# Interface mutations in a minibinder against HigA

The binder covers a surface of the bacterial killer suppression protein HigA where hydrophobic side chains from β-strands meet those of a loop near the N-terminus. The site also takes in a helix with charged and aromatic residues, a basic loop, and a loop containing histidine and prolines.

Target sequence: MEIDFLIAKDKVFFEDFKQVTKTCGPENSKKLKNRLDDLDAAQSMEDMRKLPGHWEELKNKRAGQFSARLHGGMRLIVMPQKHPPPTKPDGGLDWSAIDSIYIVEMVDYHD

Starting minibinder, 78 residues: MTKEEFLELLASWVLVPSDQEKSYEQWLRVVKMLKERGFSDEEIEITFYLFLILVPEMAAGDMTEEDFVDFVDRRLRR

A model of the two together, with the target as the first chain:
């Protein structure tokens, strides 16, 4: 699917495997590469439901964004490029209609 | 940007109900703080999209305006 970075500068960091490894460790850099490769190959966010990373919609204050697991407490956050994002009648995101995303950030969660 | 343009973008980008008038006032204060730190107009434009993402957290009181400006400074500069 179509992938861009919400903050253009982030592309340099996220695509620099050596810098990601140095900053976040080798397990996180491998997982990040795998998540980005899966996103690139997918036709829509619907394809991500059956792929590694436990892709899920964020709720509450982060509604409208997606999370995938990396290593440890680290998560990859992405969001639809289109606004307002496609939704289903029940108010959830329509994953099959989301085929263009922004990479938002990596976030480290506590135990 | 105009207040009207801000409110349109806020409504399309932020799915969580919020006090839009209060968020606009927060944005005006954030812009002033960023200018005082020497941010260019281009950098402030990029900051707006980060602000939109974090409106719900700021509205809940989990992030202050100063916290947001510090976050932006770390994220966009060096």
């Amino acid at each position: 699917m179509e992938i861009d970075f919400l903050i253009a500068k982030d592309k340099v960091f996220f695509e620099d495997f050596k810098q990601v490894t140095k900053t976040c460790g080798p397990e996180n850099s491998k997982k990040l590469k795998n998540r980005l490769d899966d996103l690139d190959a997918a036709q829509s966010m619907e394809d991500m439901r059956k792929l590694p990373g436990h892709w899920e919609e964020l709720k509450n204050k982060r509604a409208g964004q997606f999370s995938a697991r990396l290593h440890g407490g680290m998560r990859l956050i992405v969001m639809p490029q289109k606004h307002p994002p496609p939704t289903k009648p029940d108010g959830g995101l329509d994953w099959s209609a989301i085929d263009s995303i922004y990479i938002v950030e990596m976030v480290d969660y506590h135990d | 940007m105009t207040k009207e343009e801000f409110l349109e973008l806020l409504a399309s980008w932020v799915l969580v109900p919020s006090d839009q008038e209060k968020s606009y006032e927060q944005w005006l204060r954030v812009v002033k703080m960023l200018k005082e730190r020497g941010f260019s107009d281009e950098e402030i434009e990029i900051t707006f999209y980060l602000f939109l993402i974090l409106v719900p957290e700021m509205a809940a009181g989990d992030m202050t305006e100063e916290d947001f400006v510090d976050f932006v400074d770390r994220r966009l500069r060096r």

All structures and binding outcomes here are computational predictions, not measured results. Each design mutates the binder and is compared with its parent, the best design up to that point.

## F71E

F71, on helix 4 of the binder, makes no lasting contact with the target. Replacing it with glutamate is expected to help, and F71E is carried forward.

E71 lies near target E105, a like charge, so its own contacts do not explain the gain. The benefit may be indirect: binder R75 gains a salt bridge to target E105, binder R78 gains one to target D10, and binder W13 now rests against target Y102.

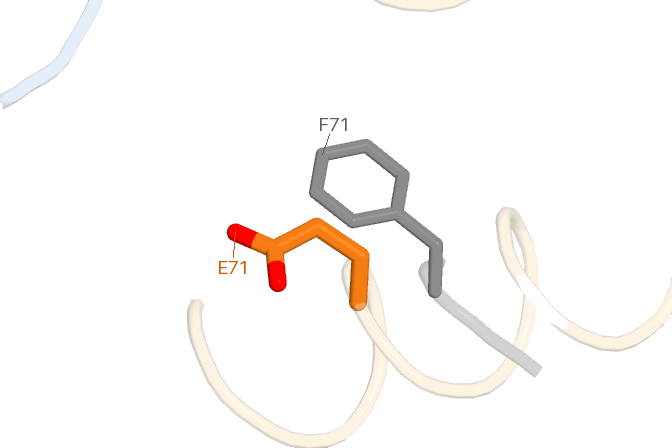
F71E, with the old side chain in gray and the new one in orange; target residues, blue in the close-ups, are too distant to be drawn here. In every panel, a dashed line is a polar contact in that particular model; the description keeps to bonds found in a majority of the models.

## I53V

I53, on binder helix 3, sits against M79 and V104 in the target's strands. With valine here, computed binding goes down, and the parent is kept.

V53 touches target L6 and M79 but does not reach V104. Valine is one carbon smaller and may fill this hydrophobic patch less well, at least in this parent.

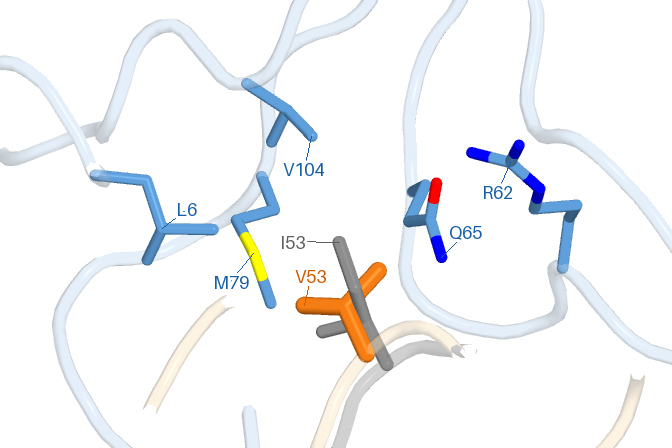
I53V with target L6, R62, Q65, M79 and V104.

## L15A/L50N

Binder L15 reaches from a loop to target A63 and P85, while L50 on helix 3 covers target L6 and I7. The double mutant is far less likely to bind, by the model, and is dropped.

It has no reliable placement on the target. Alanine shortens one hydrophobic side chain and asparagine makes the other polar, so either could weaken the packing.

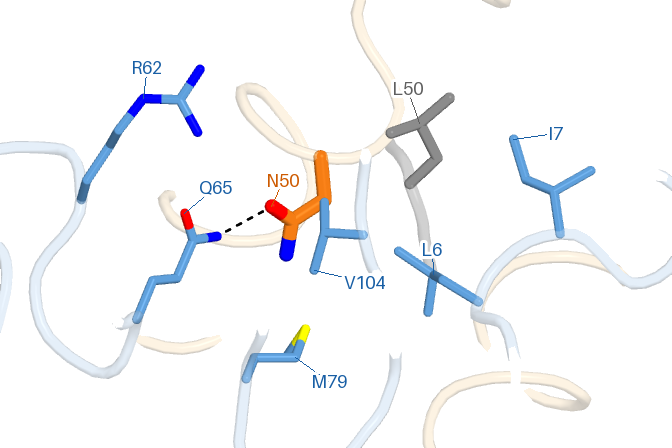
L50N with target L6, I7, R62, Q65, M79 and V104.

## L15Y/R78M

This design changes binder L15, which contacts target A63 and P85, along with the terminal R78, which pairs with target D10 and leans on F13. Computed binding falls steeply, so the parent stays.

The model cannot settle on a complex. Tyrosine may be too bulky for the leucine's place, and methionine cannot form a salt bridge, but the two effects are not separated.

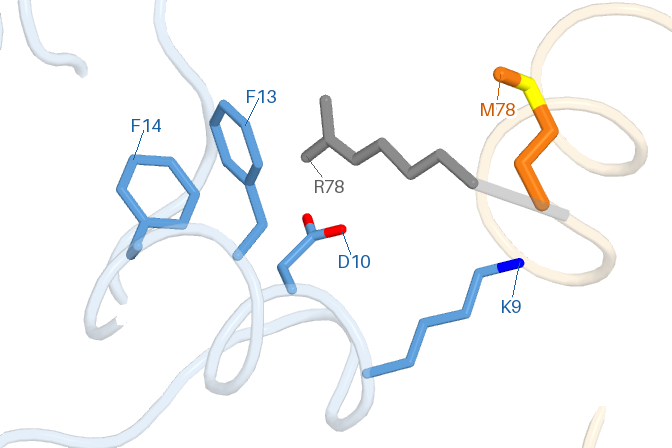
R78M with target K9, D10, F13 and F14.

## P56I

P56, on binder helix 3, lies against K61 in the target's basic loop. Isoleucine is expected to hurt badly and is not kept.

No dependable bound structure is available to explain this. The compact proline ring may suit the space beside target K61, or shape the helix in a way that a branched side chain does not.

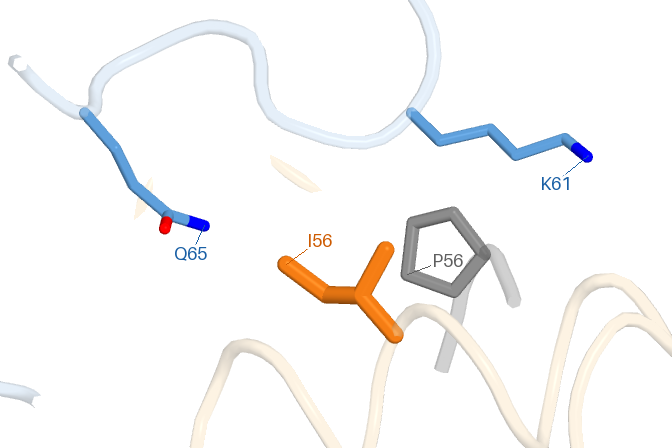
P56I laid onto the parent's pose, with target K61 and Q65.

## W13S/E57Q

W13, on binder helix 1, spans target L6, M79, H83 and Y102. Binder E57, on helix 3, touches target K61 and forms a salt bridge with R62. The design is expected to be a much weaker binder and is set aside.

Its position on the target is uncertain. Serine cannot cover the broad surface of a tryptophan ring, and glutamine lacks the charge that pairs with arginine. Either loss could contribute.

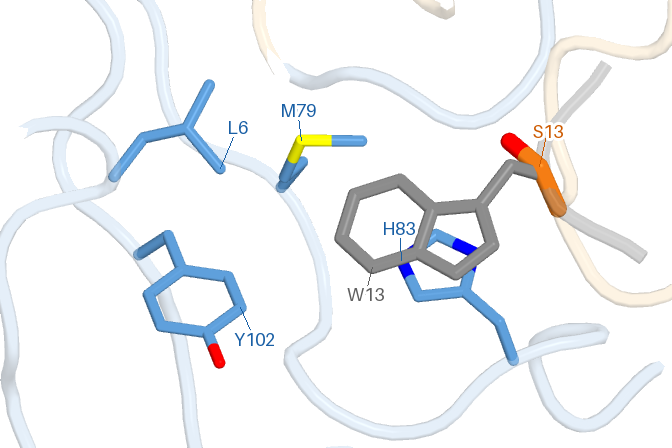
W13S laid onto the parent's pose, with target L6, M79, H83 and Y102.

## V16A/L54A

Binder V16, in a loop, contacts target K61, and L54 on helix 3 only grazes target R62. With alanine at both positions, computed binding drops sharply, and the parent is retained.

The model gives no trustworthy arrangement of the two chains. Such modest contacts do not readily explain so large a loss, though either side chain might also support the binder's own fold.

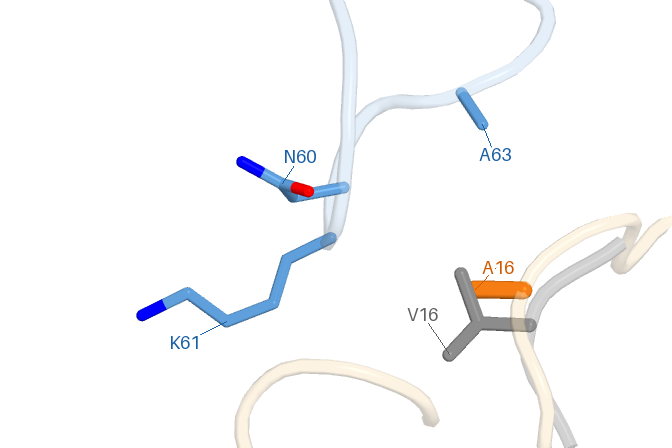
V16A with target N60, K61 and A63.

## R75W

R75, on binder helix 4, forms salt bridges with target D10 and E105 and a hydrogen bond to the backbone of V104. Tryptophan makes the design far less likely to bind, by the model, and is discarded.

The new contacts cannot be assigned with confidence. A neutral, rigid ring is probably a poor substitute for a flexible, positive side chain between acidic groups.

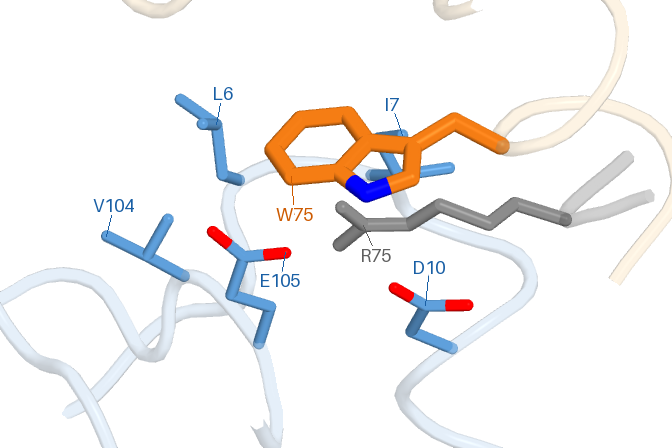
R75W with target L6, I7, D10, V104 and E105.

## E57I/R77V

Binder E57 lies against target K61 and pairs with R62, while R77 on helix 4 just brushes target K9. Together these mutations are expected to hurt, and neither is kept.

I57 touches target K61 and R62 without a salt bridge, and V77 remains at the fringe of target K9. Binder L15 gains contact with target G64, but binder R78 loses target D10 and F13. The lost charge pairs may outweigh the added packing.

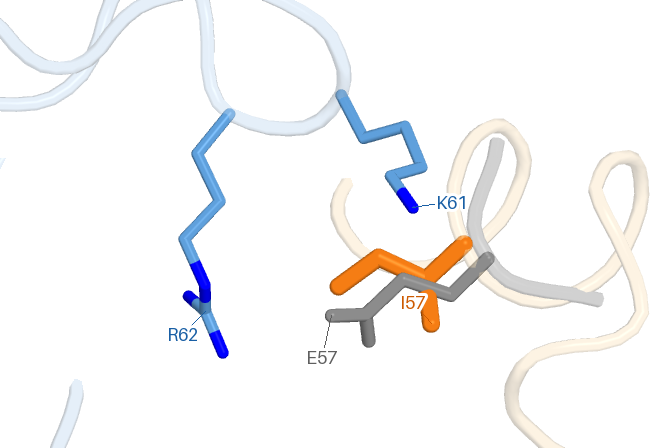
E57I with target K61 and R62.

## L54K

Binder L54 makes only glancing contact with target R62. With lysine in its place, computed binding goes up by a large margin, and this design becomes the parent.

K54 forms a salt bridge with target E105, which appears to outweigh having the like charge of target R62 nearby. Lysine's long chain can put a positive charge within reach of an acid that leucine leaves unengaged.

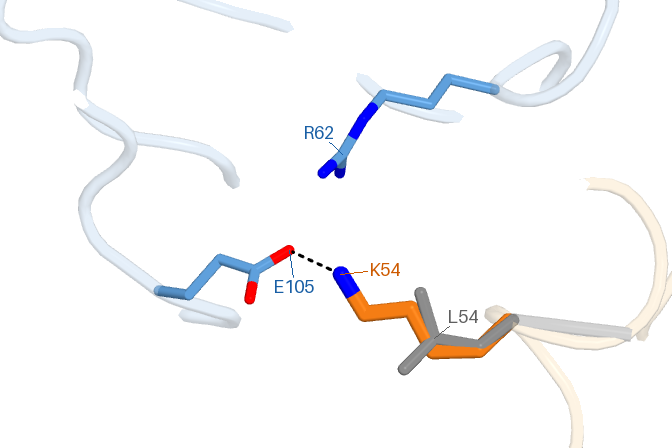
L54K with target R62 and E105.

## L50W

Binder L50 rests on L6 and I7 in the target's N-terminal loop. The tryptophan variant is expected to be a weaker binder, so leucine stays.

W50 keeps target I7 and reaches V104 and E105, but loses L6. The large ring probably fits this loop less closely than leucine does, even though it extends farther.

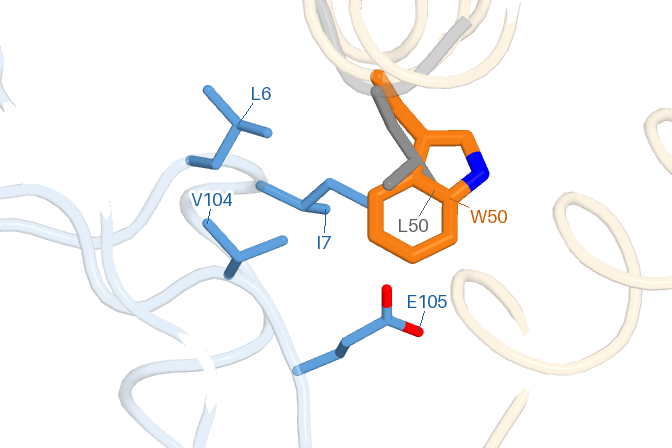
L50W with target L6, I7, V104 and E105.

## S12Y/V16H

S12, on binder helix 1, contacts target H83, and in this parent binder V16 skims target N60, K61 and A63. The pair of mutations is expected to hurt greatly and is dropped.

Y12 still meets target H83, whereas H16 has no stable partner. Binder W13 and L50 both lose target L6, suggesting that one or both larger side chains disturb the hydrophobic packing nearby.

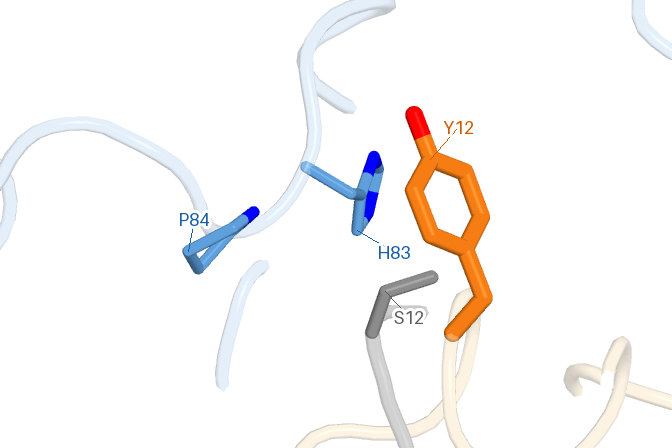
S12Y with target H83 and P84.

## L50F/K54Y

Binder L50 covers target L6 and I7, and binder K54 pairs with target E105 close to R62. With aromatic residues at both sites, the design is much less likely to bind, by the model, and the parent stands.

No convincing complex emerges. Tyrosine gives up the lysine's charge, and phenylalanine may fit poorly at position 50, as tryptophan seems to. Their shares of the loss are unknown.

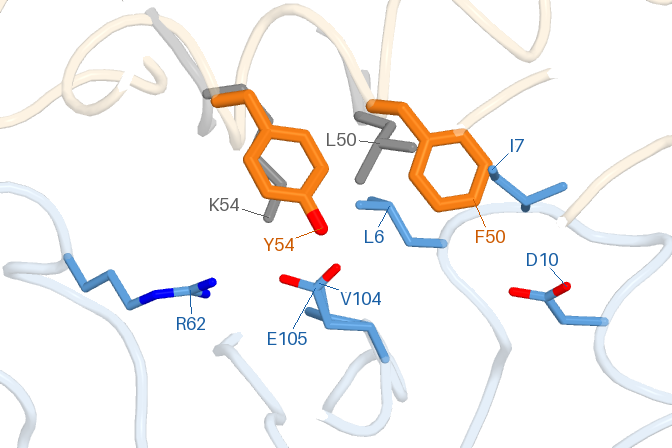
L50F/K54Y laid onto the parent's pose, with target L6, I7, D10, R62, V104 and E105.

## I46V

I46, on binder helix 3, touches target I7. Shortening it to valine leaves computed binding about the same, and the parent is unchanged.

V46 makes only faint contact with target L6 and I7, which suggests that close packing from this position contributes little.

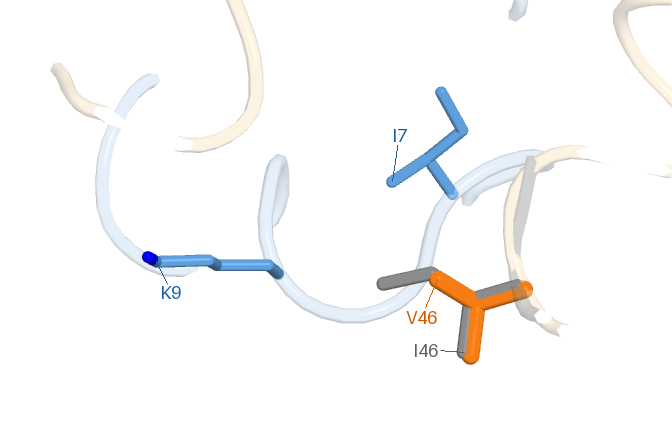
I46V with target I7 and K9.

## Y49P/I53V

On binder helix 3, Y49 contacts target L6, and I53 now sits against target L6, M79 and V104. The double mutant is expected to be a stronger binder and becomes the parent.

P49 keeps target L6, while V53 keeps L6 and M79 but loses V104. These contacts do not explain the gain. Since I53V alone lowers computed binding in an earlier parent, the benefit may come from proline or from the combination. Proline removes a backbone hydrogen-bond donor and could alter how the helix meets the target.

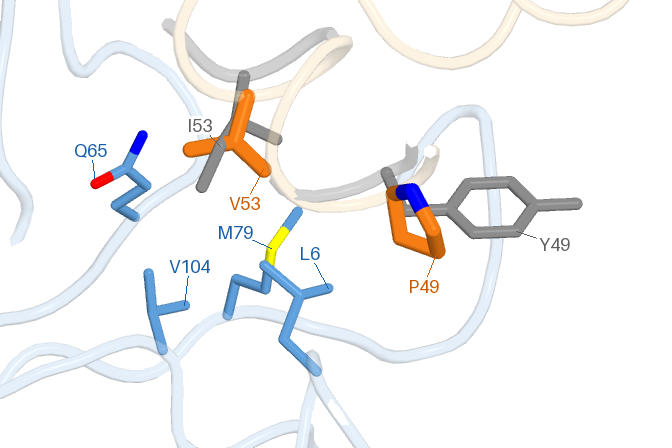
Y49P/I53V with target L6, Q65, M79 and V104.

## I46G/F48L

Binder I46 lies against target I7, while F48, on the same helix, has no persistent target contact. This design is more likely to bind, by the model, and both mutations are carried forward.

G46 scarcely meets target L6 and I7, and L48 still has no regular partner, so the contacts offer no clear reason. A small adjustment in the binder's own packing is possible, but neither mutation can be credited alone.

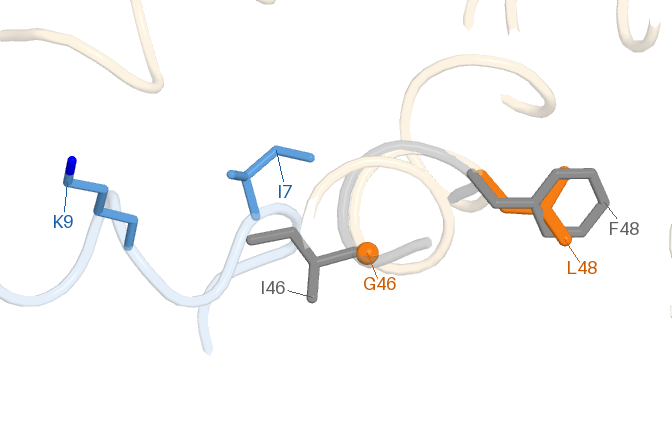
I46G/F48L with target I7 and K9.

## S12N

Binder S12 sits beside target H83. Asparagine is expected to make little difference, and serine is retained.

N12 touches target P84 as well as H83. The added contact between a polar amide and a proline ring apparently brings little benefit.

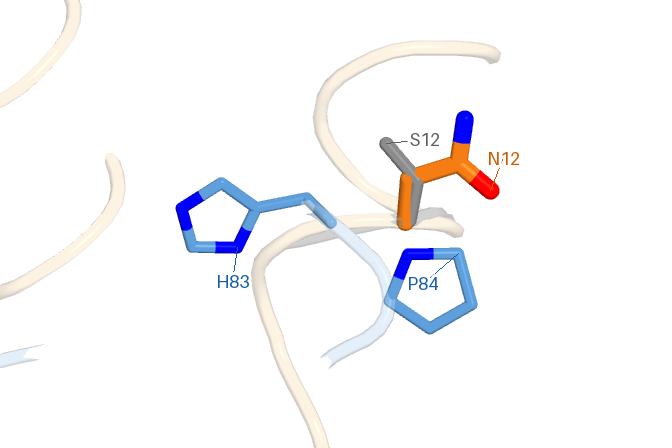
S12N with target H83 and P84.

## R75E

Binder R75 bridges target D10 and E105 and hydrogen-bonds to the V104 backbone. When its charge is reversed, computed binding goes far down, and the mutation is rejected.

E75 faces those same acids with a negative charge, making repulsion a likely cause. Binder V53 also loses its packing against target L6, as does binder L76 against target K9. Binder E57 regains a salt bridge to target R62, which evidently does not compensate.

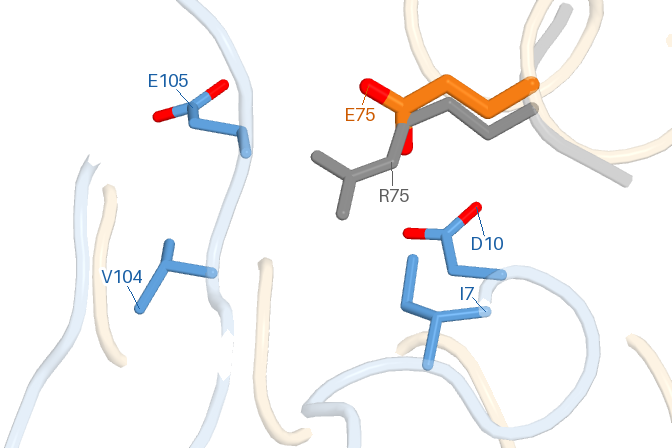
R75E with target I7, D10, V104 and E105.

## I46G/F48L/Y49P/I53V/L54K/F71E

The best design overall carries these six mutations. It is expected to be a much stronger binder than the starting design, and its interface is predicted with confidence.

Final sequence: MTKEEFLELLASWVLVPSDQEKSYEQWLRVVKMLKERGFSDEEIEGTLPLFLVKVPEMAAGDMTEEDFVDEVDRRLRR

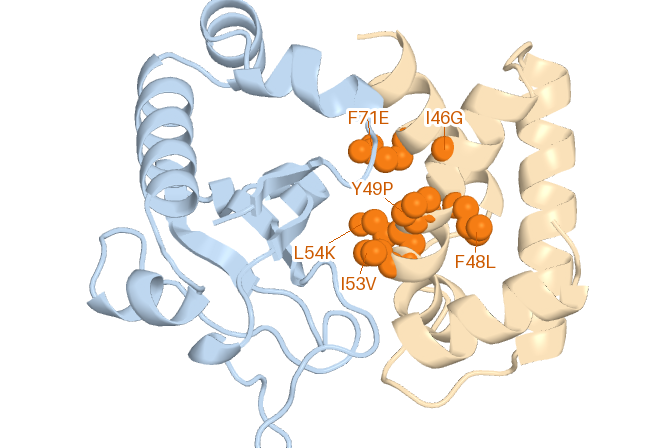
The whole final complex, with the target in pale blue, the binder in pale orange and the side chains that differ from the start as orange spheres.

The predictions favor positive side chains facing the target's acids. Binder R75, between target D10 and E105, and binder K54, beside target E105, are each supported by single mutations. Binder R78 also pairs with target D10, and glutamate is preferred to phenylalanine at binder position 71, perhaps through its effect on these arginines.

The modelled hydrophobic contact rests on binder W13 over target L6, M79, H83 and Y102, with the aliphatic P49, L50 and V53 gathered around target L6. Binder L15 covers target A63 and P85, while the compact P56 and acidic D62 meet target K61. Evidence for W13 and L15 comes only from paired mutations, and V53 is favored only in the design that also brings in P49. Binder position 46 tolerates smaller residues, and position 12 accepts serine or asparagine.

The predictions argue against tryptophan or an acid at binder position 75, isoleucine at 56 and a bulky ring at 50. More tentatively, they disfavor shrinking W13 or changing the size of the binder's loop residues L15 and V16.